Q: The target is the protein with UniProt accession Q9VR94: GVTEEQMWSAGKLMRDVCLPKYPKVSVEVADNIRNGDIPNSKDTNCYINCILEMMQAIKKGKFQLESTLKQMDIMLPDSYKDEYRKGINLCKDSTVGLKNAPNCDPAHALLSCLKNNIKVFVFP

The starting antibody Fv is: VH: QVQLQESGPGLVKPSETLSLTCTVSGFSIDNYYVHWVRQAPGKGLEWLGVIYYSGSTRYNTPFTSRLTISVDTSKNQFSLKLSSVTAADTAVYYCARELWYSFDYWGQGTLVTVSS VL: EIVLTQSPDFQSVTPKEKVTITCRASQSIGSYIHWYQQKPDQSPKLLIKYASKSFSGIPSRFSGSGSGTDFTLTINSLEAEDAATYYCQQSSSRPYTFGQGTKLEIK

The predicted pose of the binder on its target:
């Protein structure tokens, strides 16, 4: 299955695409988000949105539950999958009502929900 | 096969600069964070600092004025410089790779003794 | 800075016994705690990450638990080769910090 090194490398590729688009988001800020310190600002929310779109987890502000579950099966080591599947399902409605919210609010809401419902939180 | 190896002088005089190199193989140094950790004889582990793959650094508070961590990508090497050393800086110095928040590979360590 | 306090500092134990080592954080760190084993004259080796996930190749007698501020490393049916010093380390915030260590000796 997928190794933690492969998961790390895939995450870095997503950062290489998304970080240059949001110059106010430093590597240390991105690492803080990865550690579950998820700020609520336009730049950080839209950086998170960029990553989540690359993971096919969000599209036009709407959480893509089925796609997210399929990506988890491909991108995570086997030991992470059961916990993530449960957390992802608990967050299926996290973007409901936020479709038209500004500042990439659906991305912030989704990631905050996942952080609160996944014990081993790993994010690109 | 990921490997890290510390090297440098084992003896440094007080007030001088301790200078160490960590040579790595089995991974691209542009893709991972490398940390320096030390251990005084008979004591616990003390985190010194990190270099991110962006080249930026973060140092433990007591060392911010004396510590420099750098990278030379052409040589697959990380460096540590600690200025104005005293006997309290006598320790085994380790470099370690971070993968997903923990240190999965460590060098063998190198003892540096600060003695007049 | 997050302070990690381990207990006990030292323990002399008999093979086959169950050993419990605790680590307490000065503030909540979720599950961002990791455990290392260091044998004499060796570098530390990762055992458990994220409080409870075994690193590759670690014997099943090692397990971890806890969340928030209180964490435990358990060694079930201790073996003589487990004589070592054990450290917890947090990665919730920088600077990363280590507990002071717990030395186990086998009797």
């Amino acid at each position: 299955g997928v190794t933690e090194e492969q998961m790390w490398s895939a995450g870095k590729l997503m950062r290489d695409v998304c970080l240059p688009k949001y110059p106010k988001v430093s590597v240390e800020v991105a690492d803080n988000i990865r550690n579950g310190d998820i700020p609520n600002s336009k730049d950080t929310n839209c950086y998170i949105n960029c990553i989540l779109e690359m993971m096919q987890a969000i599209k036009k502000g709407k959480f893509q539950l089925e796609s997210t579950l399929k990506q988890m099966d491909i991108m995570l080591p086997d030991s992470y999958k059961d916990e993530y599947r449960k957390g992802i399902n608990l967050c299926k409605d996290s973007t409901v009502g936020l479709k038209n919210a500004p500042n990439c609010d659906p991305a912030h809401a989704l990631l905050s929900c996942l952080k609160n419902n996944i014990k081993v939180f790993v994010f690109p | 096969q990921v490997q890290l190896q510390e090297s440098g002088p084992g003896l440094v005089k007080p007030s001088e600069t301790l200078s160490l190199t960590c040579t790595v193989s089995g991974f691209s140094i542009d893709n991972y964070y490398v940390h320096w950790v030390r251990q005084a004889p008979g004591k616990g582990l003390e985190w010194l600092g990190v270099i991110y793959y962006s080249g930026s650094t973060r140092y433990n508070t007591p060392f911010t004025s004396r510590l420099t961590i750098s990278v030379d990508t052409s040589k697959n090497q990380f460096s540590l410089k600690l200025s104005s050393v005293t006997a309290a800086d006598t320790a085994v110095y380790y470099c370690a790779r971070e993968l997903w928040y923990s240190f999965d590979y460590w060098g063998q360590g190198t003892l540096v003794t600060v003695s007049s | 800075e997050i302070v990690l306090t381990q207990s006990p500092d030292f323990q002399s134990v008999t093979p086959k016994e169950k050993v419990t080592i605790t680590c307490r954080a000065s503030q909540s760190i979720g599950s961002y705690i990791h455990w290392y084993q260091q044998k004499p004259d060796q570098s530390p080796k990762l055992l458990i990450k994220y409080a409870s996930k075994s690193f590759s190749g670690i014997p099943s007698r090692f397990s971890g638990s806890g969340s928030g501020t209180d964490f435990t490393l358990t060694i079930n049916s201790l073996e003589a080769e487990d004589a070592a010093t054990y450290y917890c380390q947090q990665s919730s915030s920088r600077p990363y910090t280590f507990g002071q260590g717990t030395k186990l000796e086998i009797k």

A: All structures and binding outcomes here are computed predictions, not laboratory measurements.

Q: Numbering each chain sequentially, the first mutant is heavy-chain D30S/N31D/Y53W. D30 grazes target K12, N31 and Y53 rest against it, and N31's backbone hydrogen-bonds to target W8. Good or bad for binding?

A: Neither, by prediction, so the start remains the working design. W53 spreads across target W8, K12 and R15, while heavy-chain D31 keeps the backbone bond but leaves K12. The changes may offset each other.

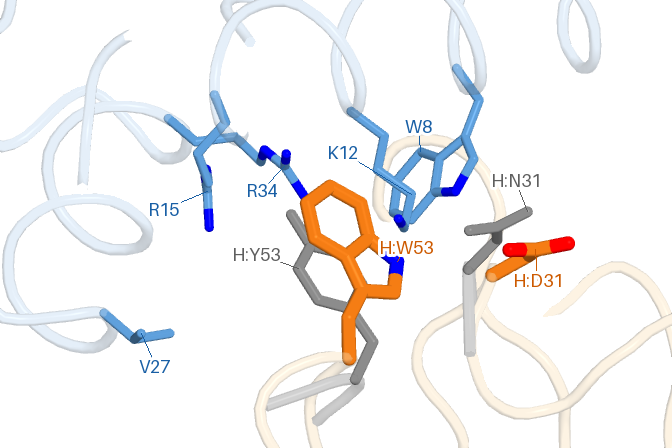
Heavy-chain Y53W/N31D near target W8, K12 and R15, with old side chains gray, new ones orange and target residues blue. Each close-up shows one of several predicted models, with close polar atoms joined by dashes; the text counts only contacts that most of the models share.

Q: Heavy-chain D30E/Y53Q changes two of those neighbors of target K12. What's the likely effect?

A: Likely a large loss in binding, and the mutant is dropped. No reliable pose emerges. Losing the aromatic ring at 53 may remove useful packing, though D30E could contribute.

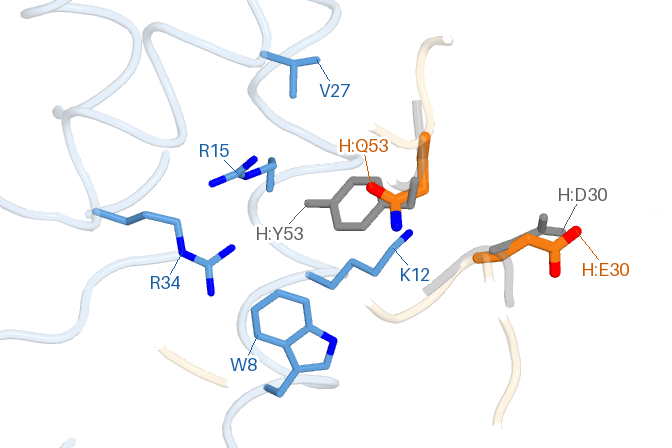
Heavy-chain Y53Q/D30E with target W8, K12 and R15.

Q: Heavy-chain D30S/N31D/Y52W combines the earlier pair beside target K12 with a change to the tyrosine lying on target V27. Does it compromise binding?

A: No, it's a predicted improvement and becomes the working design. W52 stays on V27, and heavy-chain D31 and E98 form salt bridges with target K12 and R34, respectively. Since D30S/N31D brings no gain alongside Y53W, the tryptophan's placement seems to matter.

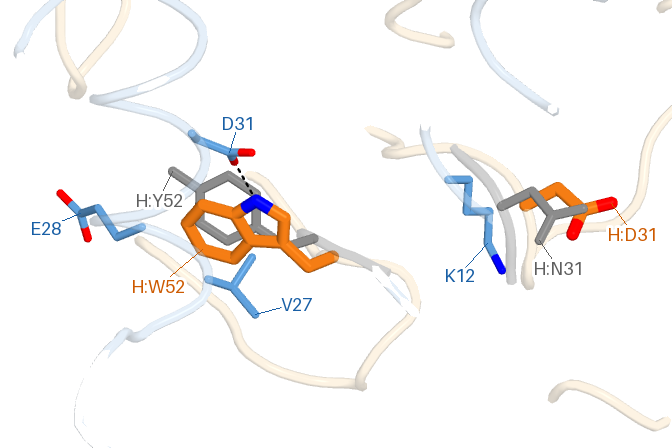
Heavy-chain Y52W/N31D with target K12, V27 and E28.

Q: Take heavy-chain W52Y, on target V27, with light-chain S93Y, where serine has no stable contact. Would that compromise the antibody's hold?

A: Yes, likely a little, so neither is kept. Y52 touches V27 and hydrogen-bonds to target E28, while Y93 finds no steady partner. Heavy-chain E98 loses its bridge to target R34 and heavy-chain Y101 leaves target V122, which may explain the dip.

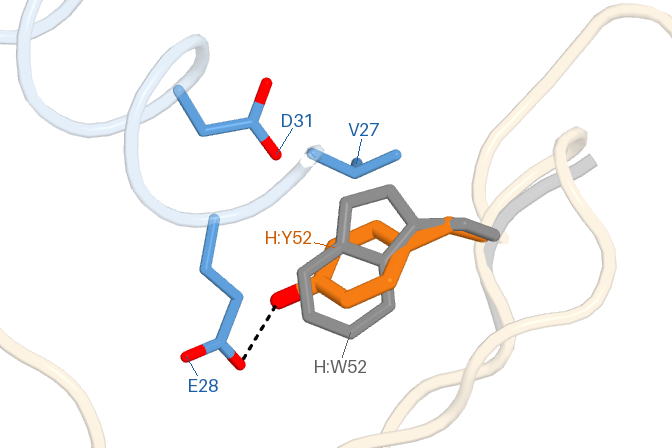
Heavy-chain W52Y with target V27, E28 and D31.

Q: In heavy-chain Y53W/S54Y, the old tyrosine leans on target K12 and the serine brushes target V27. Is the effect on affinity positive, negative, or null?

A: Negative, as modelled, so the working design stands. W53 covers target W8 and K12, but Y54 only skims target D16. Three consecutive bulky rings at 52 to 54 may fit poorly, though the contacts show no clear cause.

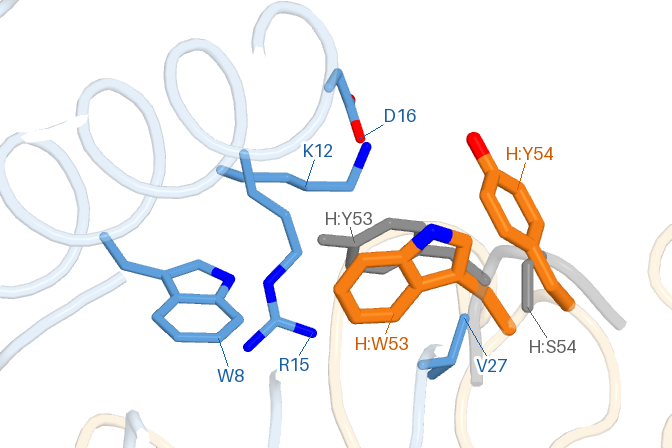
Heavy-chain Y53W/S54Y with target W8, K12 and D16.

Q: Heavy-chain Y33 sits against target W8, D31 and R34 and hydrogen-bonds to target R15 and D31, while heavy-chain W52 meets target V27. Good or bad for binding: Y33W/W52Y?

A: Bad, the prediction says, and it is set aside. Y52 shifts to target D31. W33 preserves the packing but loses the hydrogen bonds, suggesting that the tyrosine hydroxyl suits this charged patch, although the mutation isn't isolated.

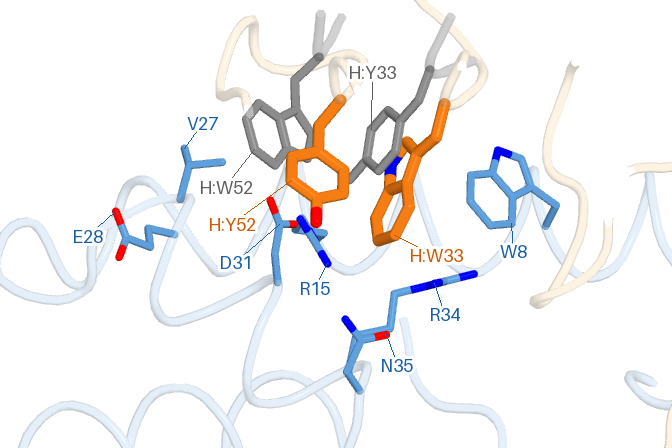
Heavy-chain Y33W/W52Y with target W8, R15, V27 and D31.

Q: Consider heavy-chain W52Y/Y53W/S54H with light-chain R94K. W52 and, faintly, S54 touch target V27, and Y53 touches target K12. R94 pairs with target D31, near the like charge of target R34. What's the likely effect?

A: Likely a gain in binding, and all four mutations enter the working design. Y52 hydrogen-bonds to target E28, W53 spans target W8, K12 and R15, and H54 hydrogen-bonds to target D16. K94 keeps both charged neighbors and adds a hydrogen bond to target N35. Broader packing and new polar bonds plausibly outweigh the lost bridge between heavy-chain D31 and target K12.

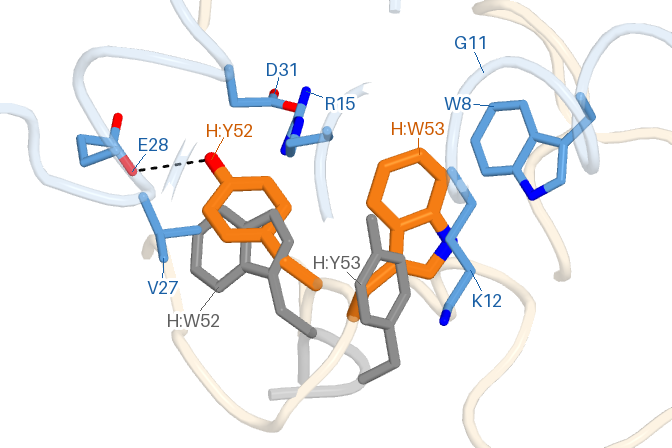
Heavy-chain W52Y/Y53W with target W8, K12, R15 and E28.

Q: Heavy-chain W53Y with light-chain K94T replaces the ring on target W8, K12 and R15 and the lysine engaging target D31 and N35. Does it compromise binding?

A: Yes, predicted binding falls sharply, so it isn't adopted. Y53 reaches the same residues, but T94 merely grazes target N32. Losing the salt bridge to a short, neutral side chain is a plausible cause, though heavy-chain Y52 also loses its bond to target E28.

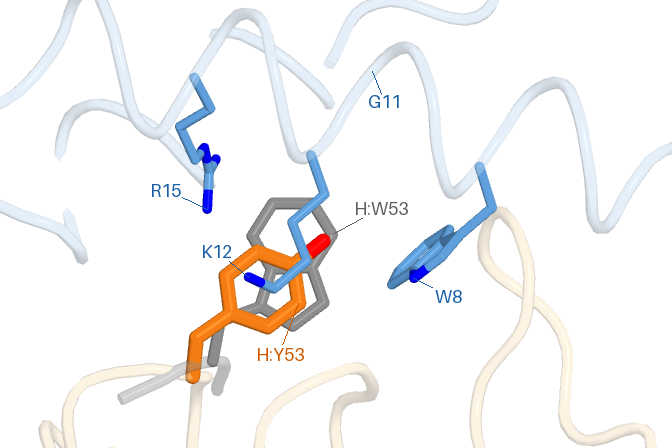
Heavy-chain W53Y with target W8, K12 and R15.

Q: Heavy-chain W53Y/H54S with light-chain K94Y alters those same sites, plus the histidine bonded to target D16. Would it compromise the hold?

A: Probably, though this prediction is less certain, and the working design stays. Y53 touches target K12 and takes over the bond to D16, while S54 and Y94 make only glancing contacts. Again, the missing positive charge beside target D31 may matter.

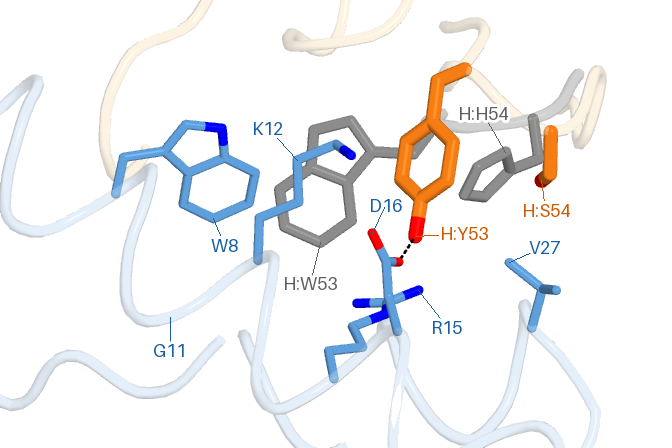
Heavy-chain W53Y/H54S with target K12, R15 and D16.

Q: Now take heavy-chain Y33H/L99M with light-chain K49H. Y33 bonds to target R15 and D31, L99 nestles against target E4, E5 and W8, and K49 forms a salt bridge with E4. Is the effect on affinity positive, negative, or null?

A: Strongly negative in the prediction, and the mutant is discarded. With no dependable pose, the blame can't be assigned, but disturbing hydrogen bonds, packing and a charge pair together may be too much.

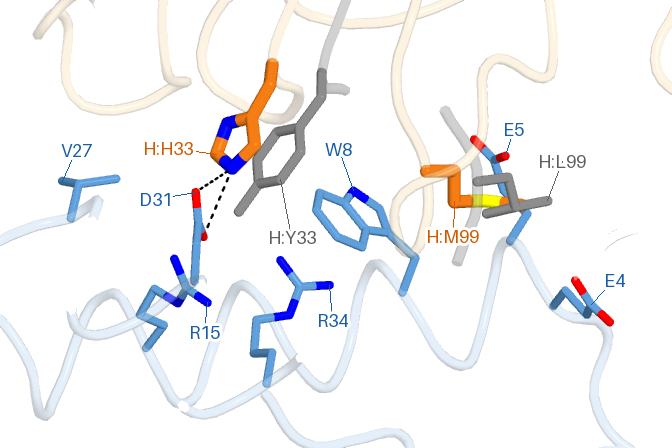
Heavy-chain Y33H/L99M with target E4, E5, W8, R15 and D31.

Q: In heavy-chain S28R/S56K/Y105H, only S56 starts with a steady contact, against target V27. Good or bad for binding?

A: Good, by a slight predicted margin, and this becomes the working design. K56 still meets V27, while R28 and H105 have no lasting partners. Extra positive charge might suit the target's acidic patches, but the contacts don't explain the gain.

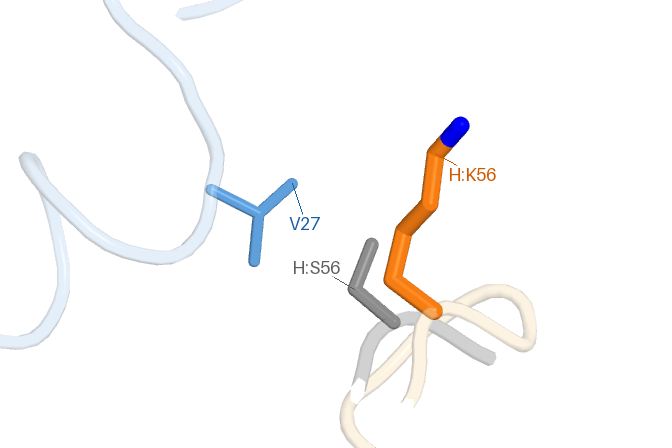
Heavy-chain S56K with target V27.

Q: What's the likely effect of heavy-chain R28S with light-chain Y96W? R28 has no stable contact, and Y96 lightly touches target R34 and N35.

A: Likely a loss in binding, so neither carries forward. Neither new residue engages the target steadily. Heavy-chain Y33 gains contact with target R34, but heavy-chain E98 loses its bridge there, and heavy-chain Y101 trades target V122 and F123 for F121. The larger ring may unsettle its neighbors.

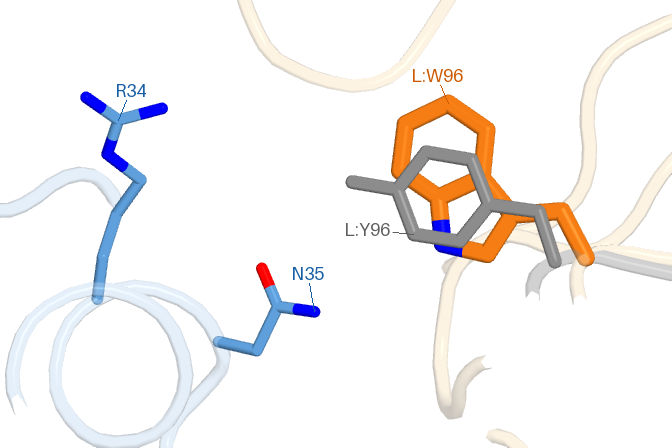
Light-chain Y96W with target R34 and N35.

Q: Heavy-chain D31 bonds through its backbone to target W8. Heavy-chain W100 lies among target E4, M7, W8, V122 and F123, hydrogen-bonding to E4's backbone. Does D31V/W100L compromise binding?

A: Yes, severely according to the prediction, so it is rejected. No trustworthy pose results. Leucine lacks tryptophan's broad ring and its hydrogen-bond donor, so it probably fills this site poorly, though D31V may share the blame.

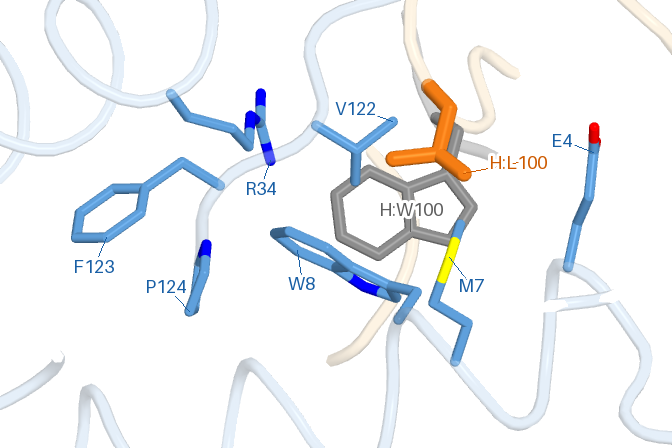
Heavy-chain W100L with target E4, M7, W8, V122 and F123.

Q: Would heavy-chain R28S with light-chain Y50S compromise the hold? R28 lacks a steady partner, and Y50 rests on target V120.

A: Unlikely; the modelled hold stays about the same, and the working design is unchanged. S50 still touches V120, so the ring seems dispensable. R28S appears tolerated too, which points toward light-chain Y96W as the cause of the earlier loss.

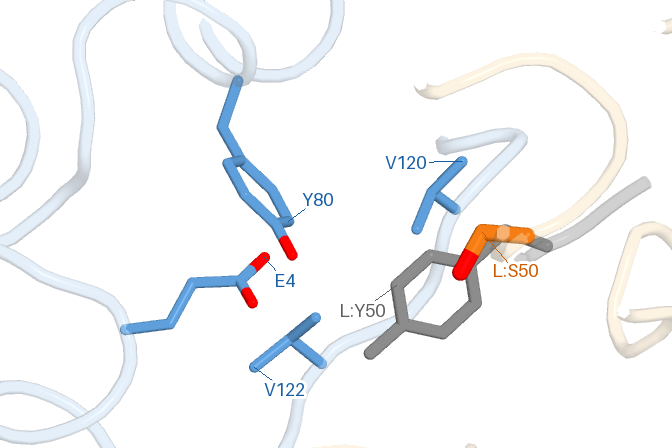
Light-chain Y50S with target Y80, V120 and V122.

Q: Which design comes out best overall?

A: The one carrying heavy-chain S28R/D30S/N31D/Y53W/S54H/S56K/Y105H and light-chain R94K. It has a confidently modelled interface and is predicted to bind far better than the start.

Its sequence is: VH: QVQLQESGPGLVKPSETLSLTCTVSGFRISDYYVHWVRQAPGKGLEWLGVIYWHGKTRYNTPFTSRLTISVDTSKNQFSLKLSSVTAADTAVYYCARELWYSFDHWGQGTLVTVSS VL: EIVLTQSPDFQSVTPKEKVTITCRASQSIGSYIHWYQQKPDQSPKLLIKYASKSFSGIPSRFSGSGSGTDFTLTINSLEAEDAATYYCQQSSSKPYTFGQGTKLEIK

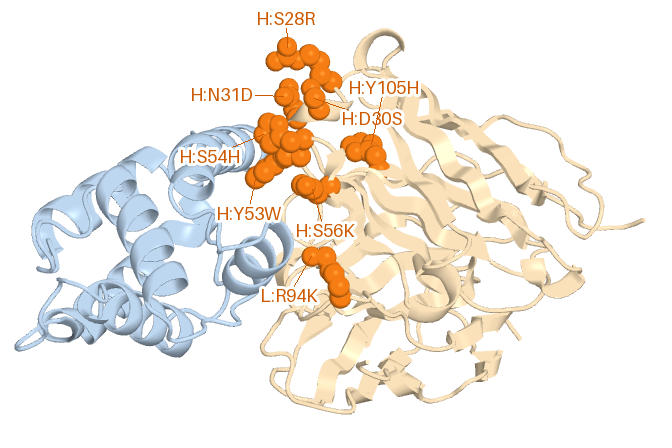
The final complex, with the target pale blue, the antibody pale orange and side chains that differ from the start as orange spheres.

Q: What does this target want from a binder?

A: The predictions favor aromatic packing around target W8. On the heavy chain, that means tryptophan at 100 reaching target M7, V122 and F123, leucine beside it at 99, and tyrosine at 33 bonding to target R15 and D31. Heavy-chain Y52, W53 and H54 are favored as a set, together with light-chain K94, placing hydrogen bonds to target E28 and D16 on either side of a broad ring. The other mutants that introduce W53 bring no gain.

Around that core, they favor complementary charges: light-chain K94 and K49 facing target D31 and E4, and heavy-chain R58, R97 and E98 facing target E28, E5 and R34. Heavy-chain 28 and light-chain 50 appear to accept serine.

They disfavor replacing heavy-chain Y33 or W100, losing the ring at heavy-chain 53, crowding heavy-chain 52 to 54 with large rings, neutralizing light-chain 94, and enlarging light-chain 96. Because every mutant combines several mutations, each of these single-position preferences remains an inference.